# Nanobody Contacts on a UPF0033 Domain-Containing Protein from Magnetococcus

The target is a UPF0033 domain-containing protein from Magnetococcus. The binder, a nanobody, covers a surface made of two helices and a short loop, where greasy side chains sit among scattered charges. Every structure and every change in binding described here was computed by a model, not measured in a laboratory.

Target sequence: MTTQFALDHITPDHSVDASNLLCPMPILKAESAMMEVKRGGVLEVRATDRGITKDLPAWSDVNGHQFLGFKEEGNLFIGLVRKG

Starting nanobody, numbered straight along the chain: QVQLVESGGGLVQAGGSLRLSCAASGIISLIAFRGWYRQAPGKERELVAGIFSRGGFPYYADSVKGRFTISRDNAKNTVYLQMNSLKPEDTAVYYCAAILWTENFPEYWGQGTQVTVSS

Computed backbone of the complex, before any changes:
Amino acid sequence: MTTQFALDHITPDHSVDASNLLCPMPILKAESAMMEVKRGGVLEVRATDRGITKDLPAWSDVNGHQFLGFKEEGNLFIGLVRKG
Amino acid sequence: QVQLVESGGGLVQAGGSLRLSCAASGIISLIAFRGWYRQAPGKERELVAGIFSRGGFPYYADSVKGRFTISRDNAKNTVYLQMNSLKPEDTAVYYCAAILWTENFPEYWGQGTQVTVSS
Repeated sequence: MTTQFALDHITPDHSVDASNLLCPMPILKAESAMMEVKRGGVLEVRATDRGITKDLPAWSDVNGHQFLGFKEEGNLFIGLVRKG
Repeated sequence: QVQLVESGGGLVQAGGSLRLSCAASGIISLIAFRGWYRQAPGKERELVAGIFSRGGFPYYADSVKGRFTISRDNAKNTVYLQMNSLKPEDTAVYYCAAILWTENFPEYWGQGTQVTVSS
């Protein structure tokens, strides 16, 4: 599921807003928020720092999560990650 | 509630190596991330490398990947930055900084240590 259309059908269980924050803050916000997500649940991470496009997938892989993809709204990157 | 002390800076020829240390004291459990920021004359501070407290996941800026290695010694509450293959453009004051779980930016900073790479 890598297209924006497919991602639009996924309702996240939690959302964290890291817009206008610089690296490493989006990943720190994702780490904290994921503690509240049950296994199999979906976390949405909203960020404006372009670095998130590389950092979120890498962080997901290292921590055993499933990176689902990114949506874009203007300058906003919206990443979806399923807790492993 | 957190204090950071850097050491290890100096003058080195291009291609050389230096190892920076950042010892933390105080309430260590408050720290979510420790990172090395650098500031060259006329430029803003930039995050170079860091390590997340949970899981020890390392971060590197693209400009230093493959040349710099971050590590930690939890018994000493110290983070190390091994800088290899140094270039003149790495010349900067290097600051250790800590981001707390409650903050959106680095709240605690060391005093800085000068790294100068001559050609």

On the target, loop residues C23 and P24 lead into a helix whose M25, I27, L28 and M35 offer grease, with K29 and E31 adding charge. A second helix presents K54, D55, A58, W59 and V62. In the starting model, binder F33 (CDR1), F52 (CDR2) and I99 (CDR3) gathered around target P24 and L28. Binder L47 and Y59 met C23, R54 lay along M35, F57 covered W59 and V62, and D62 formed a salt bridge with K54. N104 (CDR3) touched L21 and hydrogen-bonded to K29.

Variant 1. The edit was F57Y, in CDR2, where F57 lay against target W59 and V62. When F57Y was introduced into the best design so far, predicted binding was left essentially unchanged, so F57 stayed. Y57 kept both contacts, added A58 and hydrogen-bonded to D55. Probably the two rings are near equivalents here, with the extra polar contact adding little.

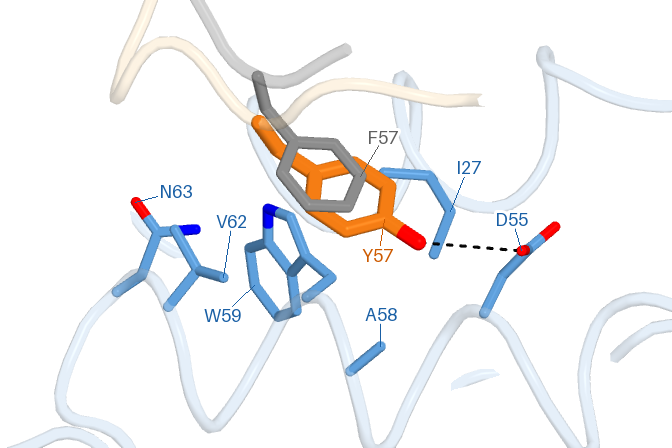
Close-up of F57Y, old side chain gray and new one orange, with target I27, D55, A58, W59, V62 and N63 in blue. The close-ups each come from a single predicted structure, whose polar contacts are dashed; the text counts only contacts that most of the models share.

Variant 2. F33M/N104F changed two loops at once. F33 had covered target P24 and L28; N104 had touched L21 and hydrogen-bonded to K29. The predicted affinity call was down, and by a wide margin, so neither edit was kept. The model gave no trustworthy placement for either new side chain. F104 could not have kept the side-chain hydrogen bonding open to asparagine, which may have mattered, but the two edits were not separated.

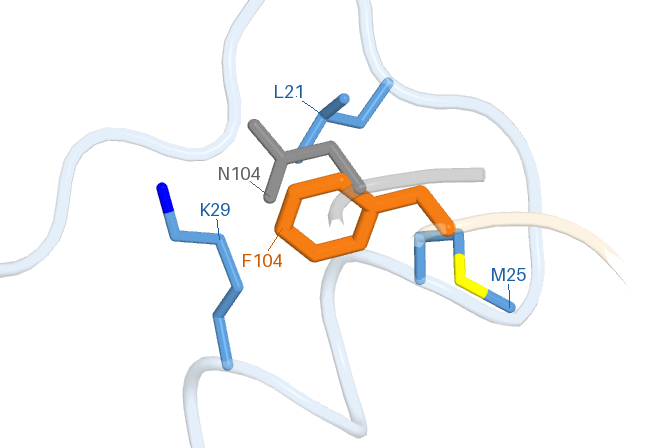
Close-up of N104F, with target L21, M25 and K29 drawn.

Variant 3. F52N replaced a CDR2 ring that had covered target P24, I27 and L28. If tested, F52N should come out ahead of the best design so far, and it became the new best. N52 gave up the greasy contacts for a hydrogen bond to E31, while I99 lost its contact with L28. A polar side chain beside a charged one is a plausible gain, though the model does not show why it outweighed the lost packing.

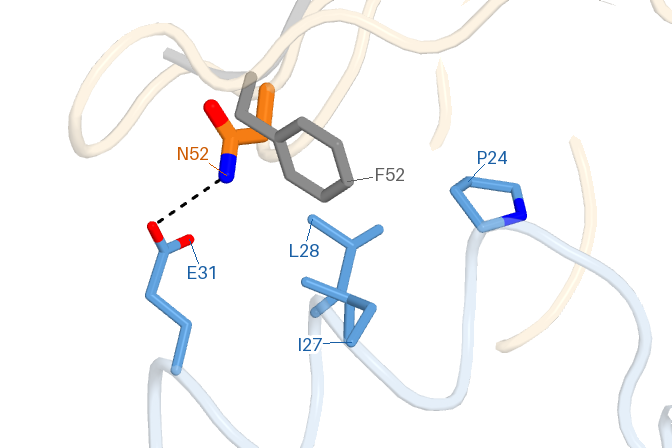
Close-up of F52N, with target P24, I27, L28 and E31 drawn.

Variant 4. N52W/Y59V altered two CDR2 positions: N52, hydrogen-bonded to target E31, and Y59, resting against C23. Per the model, the pair appeared to compromise binding severely, and the best design so far was unchanged. Neither new side chain could be placed reliably. Valine is smaller than tyrosine and has no ring, so contact with C23 may have suffered, but the share of each edit is unknown.

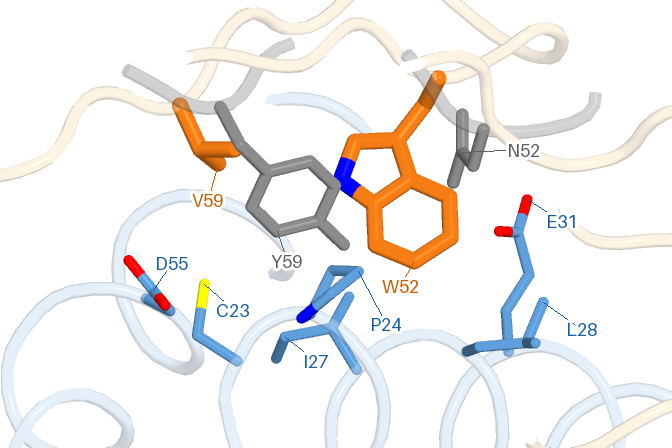
Close-up of N52W and Y59V, with target C23, P24, I27, L28, E31 and D55 drawn.

Variant 5. E107W put a large ring at a CDR3 position where E107 had made no steady contact with the target. When E107W was introduced into the best design so far, predicted binding weakened, and E107 was retained. W107 had no dependable position in the model, so the contacts offer no explanation.

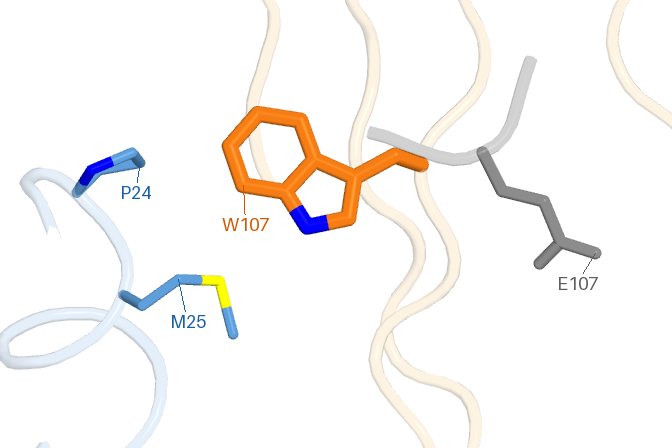
Close-up of E107W, with target P24 and M25 drawn.

Variant 6. N52F/F105L restored the ring at CDR2 position 52, where N52 had hydrogen-bonded to target E31, and trimmed F105 in CDR3, which had no steady target contact. The predicted affinity call was down, so the design kept N52 and F105. F52 again covered P24, I27 and L28, and also met E31; I99 regained L28, but N104 lost L21. L105 only grazed M25. Leucine has no aromatic ring, which may have hurt, although the loss of the N52 hydrogen bond is an equally open suspect.

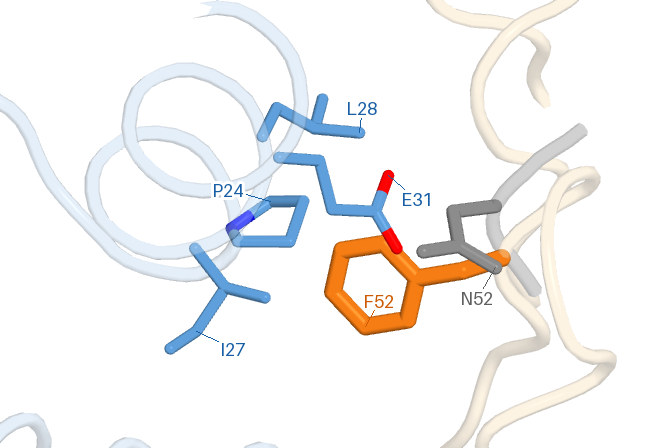
Close-up of N52F, with target P24, I27, L28 and E31 drawn.

Variant 7. A32D placed an acid in CDR1, where small A32 had lightly brushed target L28. If tested, A32D should come out far behind the best design so far, and A32 stayed. D32 had no reliable pose. A negative charge close to greasy L28 is a likely mismatch.

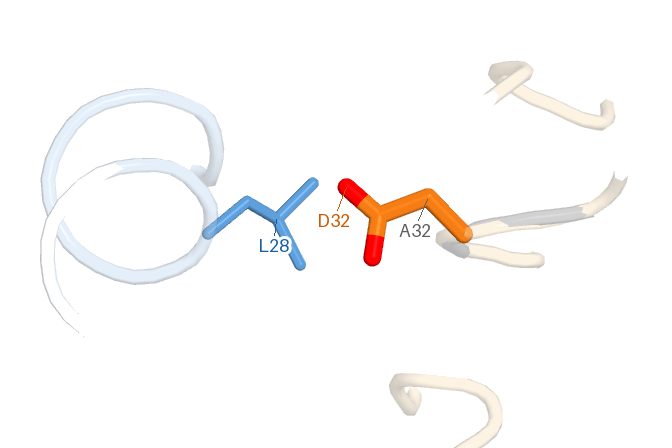
Close-up of A32D, the variant laid onto the earlier design's pose, with target L28 drawn.

Variant 8. N52F/W101R/E107W combined a CDR2 edit with two in CDR3. N52 had hydrogen-bonded to target E31, W101 had only skimmed S32, and E107 had made no steady contact. Per the model, the trio appeared to boost binding, and all three edits were carried forward. The pose shifted: F52 covered P24, I27 and L28, R101 formed a salt bridge with E31, and W107 reached M25. F105 now met M25 and L28, and I99 regained L28, while N104 lost L21 and M25. R101 may have taken over the pairing with E31 that N52 had supplied, but the gain belongs to the set.

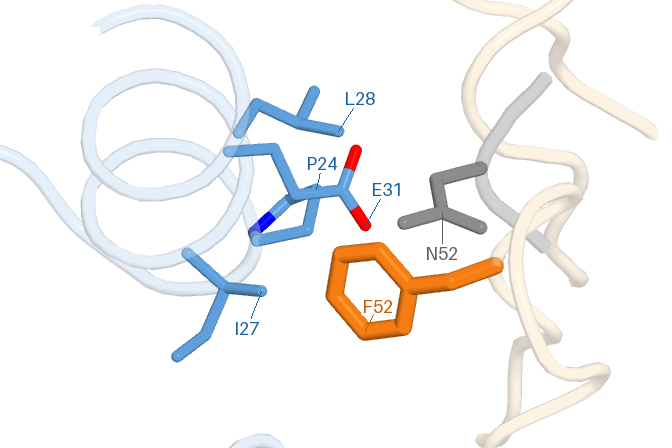
Close-up of N52F, with target P24, I27, L28 and E31 drawn.

Variant 9. G55P/F57V/R101V changed G55, which grazed target V62 and N63; F57, which covered A58, W59 and V62; and R101, which was paired with E31. When the three were introduced into the best design so far, predicted binding weakened greatly, and none was kept. No new side chain was placed with confidence. Valine at 57 offers less surface than a ring, a possible cause that the combination leaves unproven.

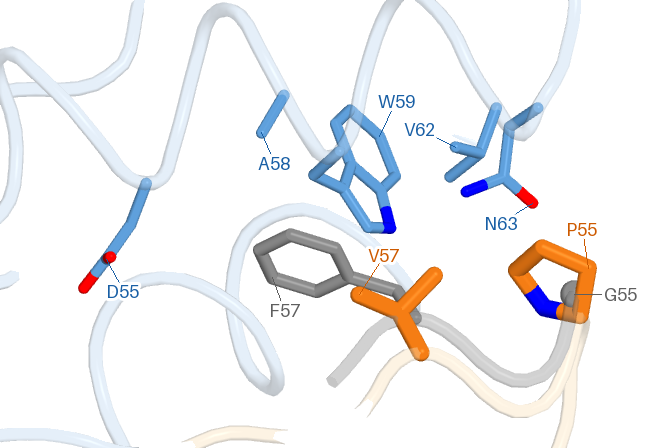
Close-up of F57V and G55P, with target D55, A58, W59, V62 and N63 drawn.

Variant 10. F57Y was tried again in the changed background, with F57 lying against target A58, W59 and V62. The predicted affinity call was flat, so F57 remained. Y57 hydrogen-bonded to D55 and touched D55, A58 and V62, but lost W59. The polar gain and the lost ring contact may roughly have cancelled.

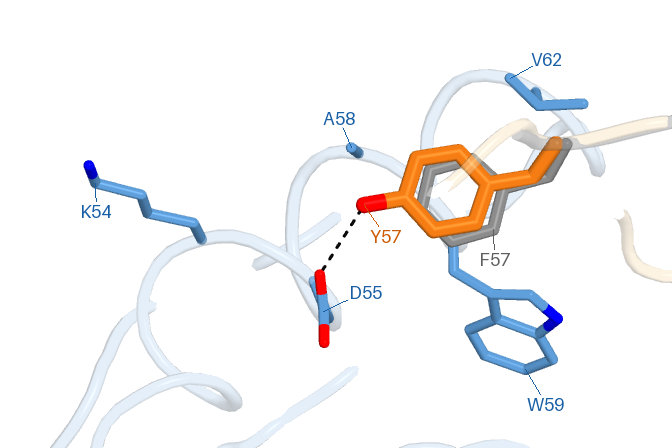
Close-up of F57Y, with target K54, D55, A58, W59 and V62 drawn.

Variant 11. F57Y/P106D joined that same CDR2 edit to one in CDR3, where P106 had no steady target contact. If tested, the pair should come out ahead of the best design so far, and both edits were carried forward. Y57 hydrogen-bonded to D55 and lay against D55 and A58; D106 still made no steady contact. Since F57Y alone had been level in this background, the gain depended on P106D, alone or together with Y57. The contacts do not say how.

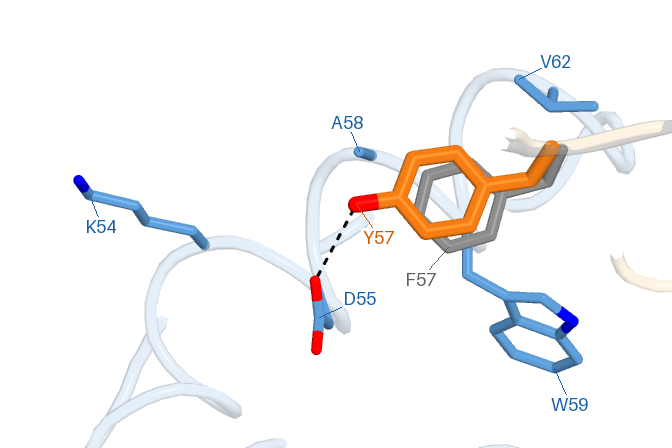
Close-up of F57Y, with target K54, D55, A58, W59 and V62 drawn.

Variant 12. A32I/F52W/Y59F enlarged A32, which brushed target L28 and E31; replaced F52, which covered P24, I27 and L28; and removed the hydroxyl of Y59, which met C23. Per the model, the trio appeared to compromise binding severely, and all three were dropped. I32 gained L28, but W52 lost I27, F59 barely reached D55, and Y57 lost its D55 contacts. New contacts from Y37 to L22 and C23, and a D62 salt bridge with K54, did not compensate. The bulkier side chains may have disturbed the fit, but no single edit can be blamed.

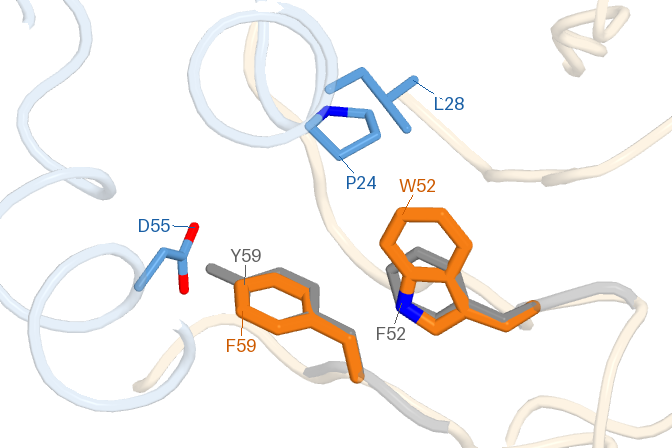
Close-up of F52W and Y59F, the old binder laid onto the new pose, with target P24, L28 and D55 drawn.

Variant 13. F105W exchanged one CDR3 ring for a larger one; F105 had covered target M25, L28 and K29. When F105W was introduced into the best design so far, predicted binding was left essentially unchanged, so F105 stayed. W105 kept M25 and L28 but lost K29, while R101 gained a hydrogen bond to S32. Either aromatic side chain probably suits this greasy spot.

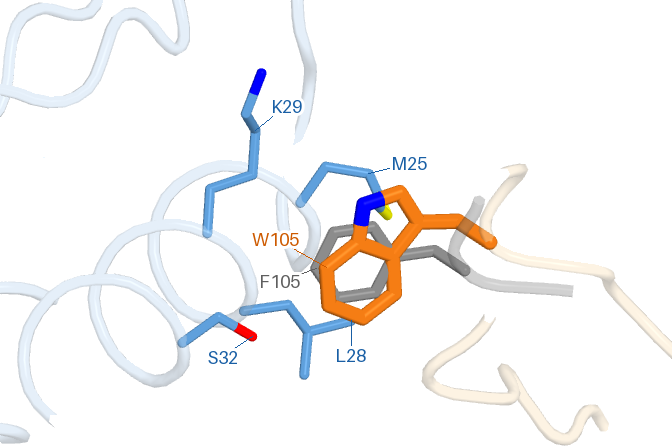
Close-up of F105W, with target M25, L28, K29 and S32 drawn.

Variant 14. P58R changed a CDR2 residue with no steady target contact. The predicted affinity call was up, and R58 was carried forward. R58 itself made no steady contact either, though neighboring Y57 gained W59. That may have helped, but the contacts do not really explain the gain.

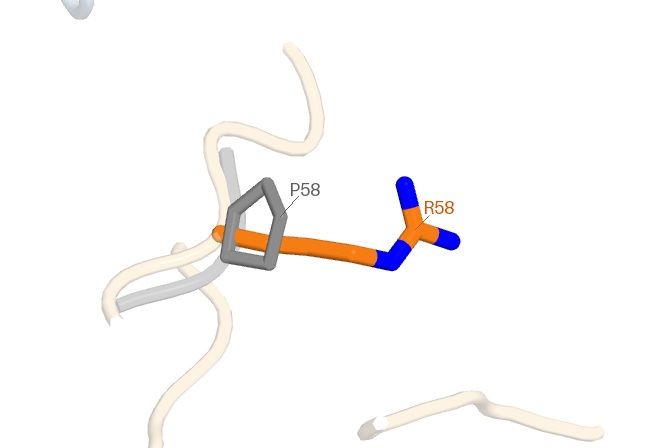
Close-up of P58R, with no target residue close enough to be drawn.

Variant 15. R54M/Y57N/R101H altered R54, which brushed target E31, M35 and N63; Y57, which hydrogen-bonded to D55 and lay against D55, A58, W59 and V62; and R101, paired with E31. If tested, the trio should come out behind the best design so far, and it was set aside. M54 met E31, N57 kept only V62, and H101 hydrogen-bonded to E31. Losing the ring at 57 is a likely contributor, not an isolated one.

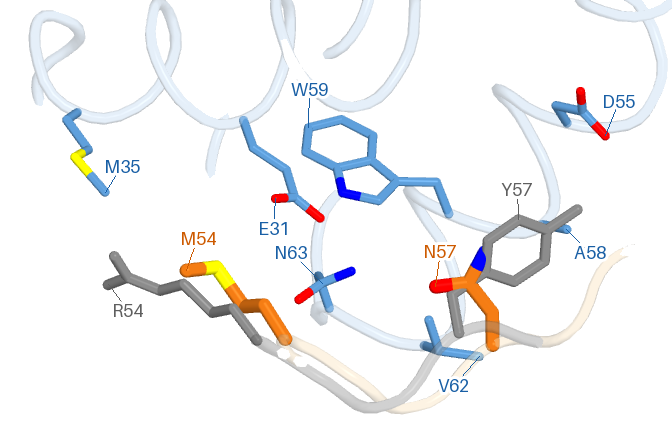
Close-up of Y57N and R54M, with target E31, M35, D55, A58, W59, V62 and N63 drawn.

Variant 16. Y57R tested position 57 alone, starting from the same Y57 contacts with target D55, A58, W59 and V62. Per the model, it appeared to compromise binding severely, and Y57 stayed. R57 formed a salt bridge with D55 and touched A58, but lost W59 and V62. The charge pairing apparently could not replace the aromatic packing.

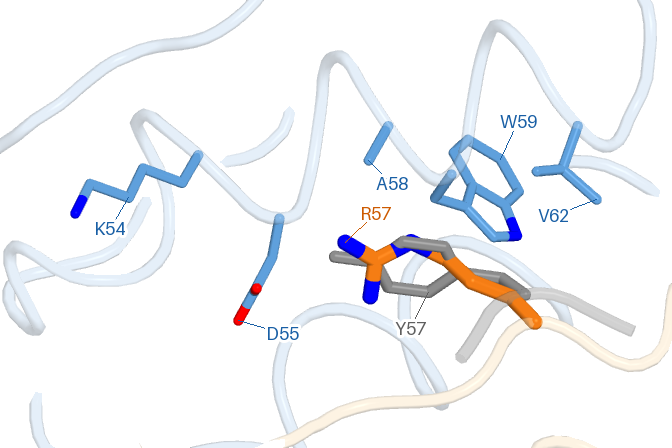
Close-up of Y57R, with target K54, D55, A58, W59 and V62 drawn.

Variant 17. R101S removed the CDR3 side chain that formed a salt bridge with target E31. When R101S was introduced into the best design so far, predicted binding was left essentially unchanged, and R101 was retained. S101 made no steady contact, so the salt bridge probably contributed little in this background.

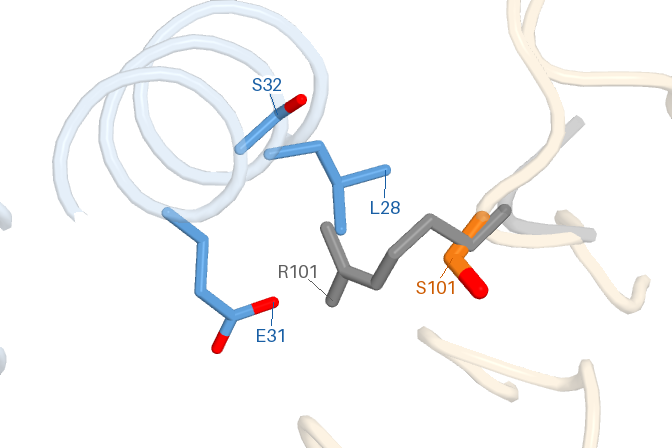
Close-up of R101S, with target L28, E31 and S32 drawn.

Variant 18. Y57F/I99R removed the hydroxyl of Y57, which hydrogen-bonded to target D55, and replaced I99, which lay against P24 and L28. The predicted affinity call was sharply down, and neither edit was kept. F57 held its packing and added I27; R99 met M25 and L28 but lost P24. F105 lost K29 and W107 lost M25. F57 and Y57 had ranked level earlier, so suspicion falls on a charged R99 among greasy residues, though the pair was not split.

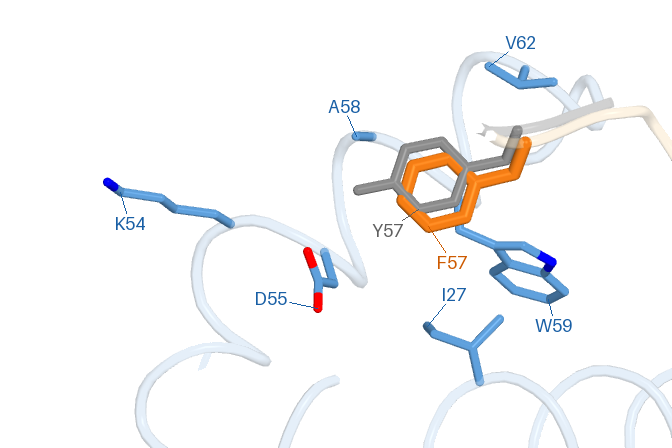
Close-up of Y57F, with target I27, K54, D55, A58, W59 and V62 drawn.

The best design overall was therefore variant 14, predicted to bind far better than the start. It carries F57Y, P58R, W101R, P106D and E107W.

Final nanobody: QVQLVESGGGLVQAGGSLRLSCAASGIISLIAFRGWYRQAPGKERELVAGIFSRGGYRYYADSVKGRFTISRDNAKNTVYLQMNSLKPEDTAVYYCAAILRTENFDWYWGQGTQVTVSS

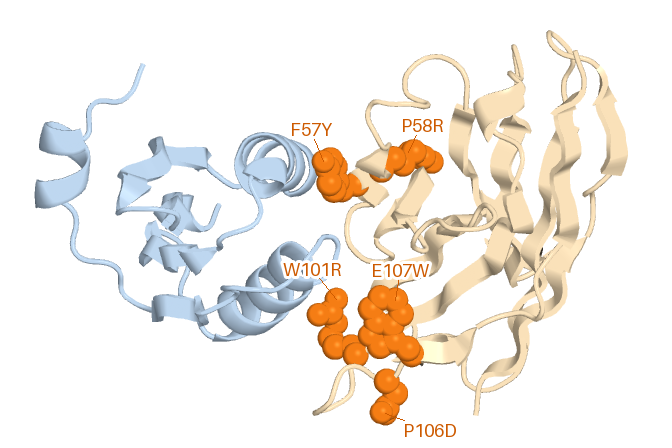
The whole final complex, target pale blue and binder pale orange, with side chains that differ from the start shown as orange spheres.

What does this target want from a binder? The predictions favor a greasy core around target P24, M25 and L28, supplied by F33, F52, I99, F105 and W107. Position 105 accepted F or W equally. Position 52 depended on its surroundings: N won in one background, F returned in a winning set, and W appeared only in losing combinations. W107 lost alone but won in company, so it should be judged with its neighbors.

Against the second helix, position 57 wants an aromatic ring. F and Y ranked level when exchanged alone, R was far worse, and V and N appeared only in losing sets. Y59, near C23 and D55, is best kept as it is, since its replacements also lost, though never alone. The D62 salt bridge with K54 was never tested by an edit.

Charge deserves caution. R101 suits E31 but looks dispensable, since S did as well. An acid at position 32 was strongly disfavored, and R at 99 is suspect. P58R and P106D came with predicted gains that their own contacts do not explain, so they are worth keeping but not worth turning into a rule.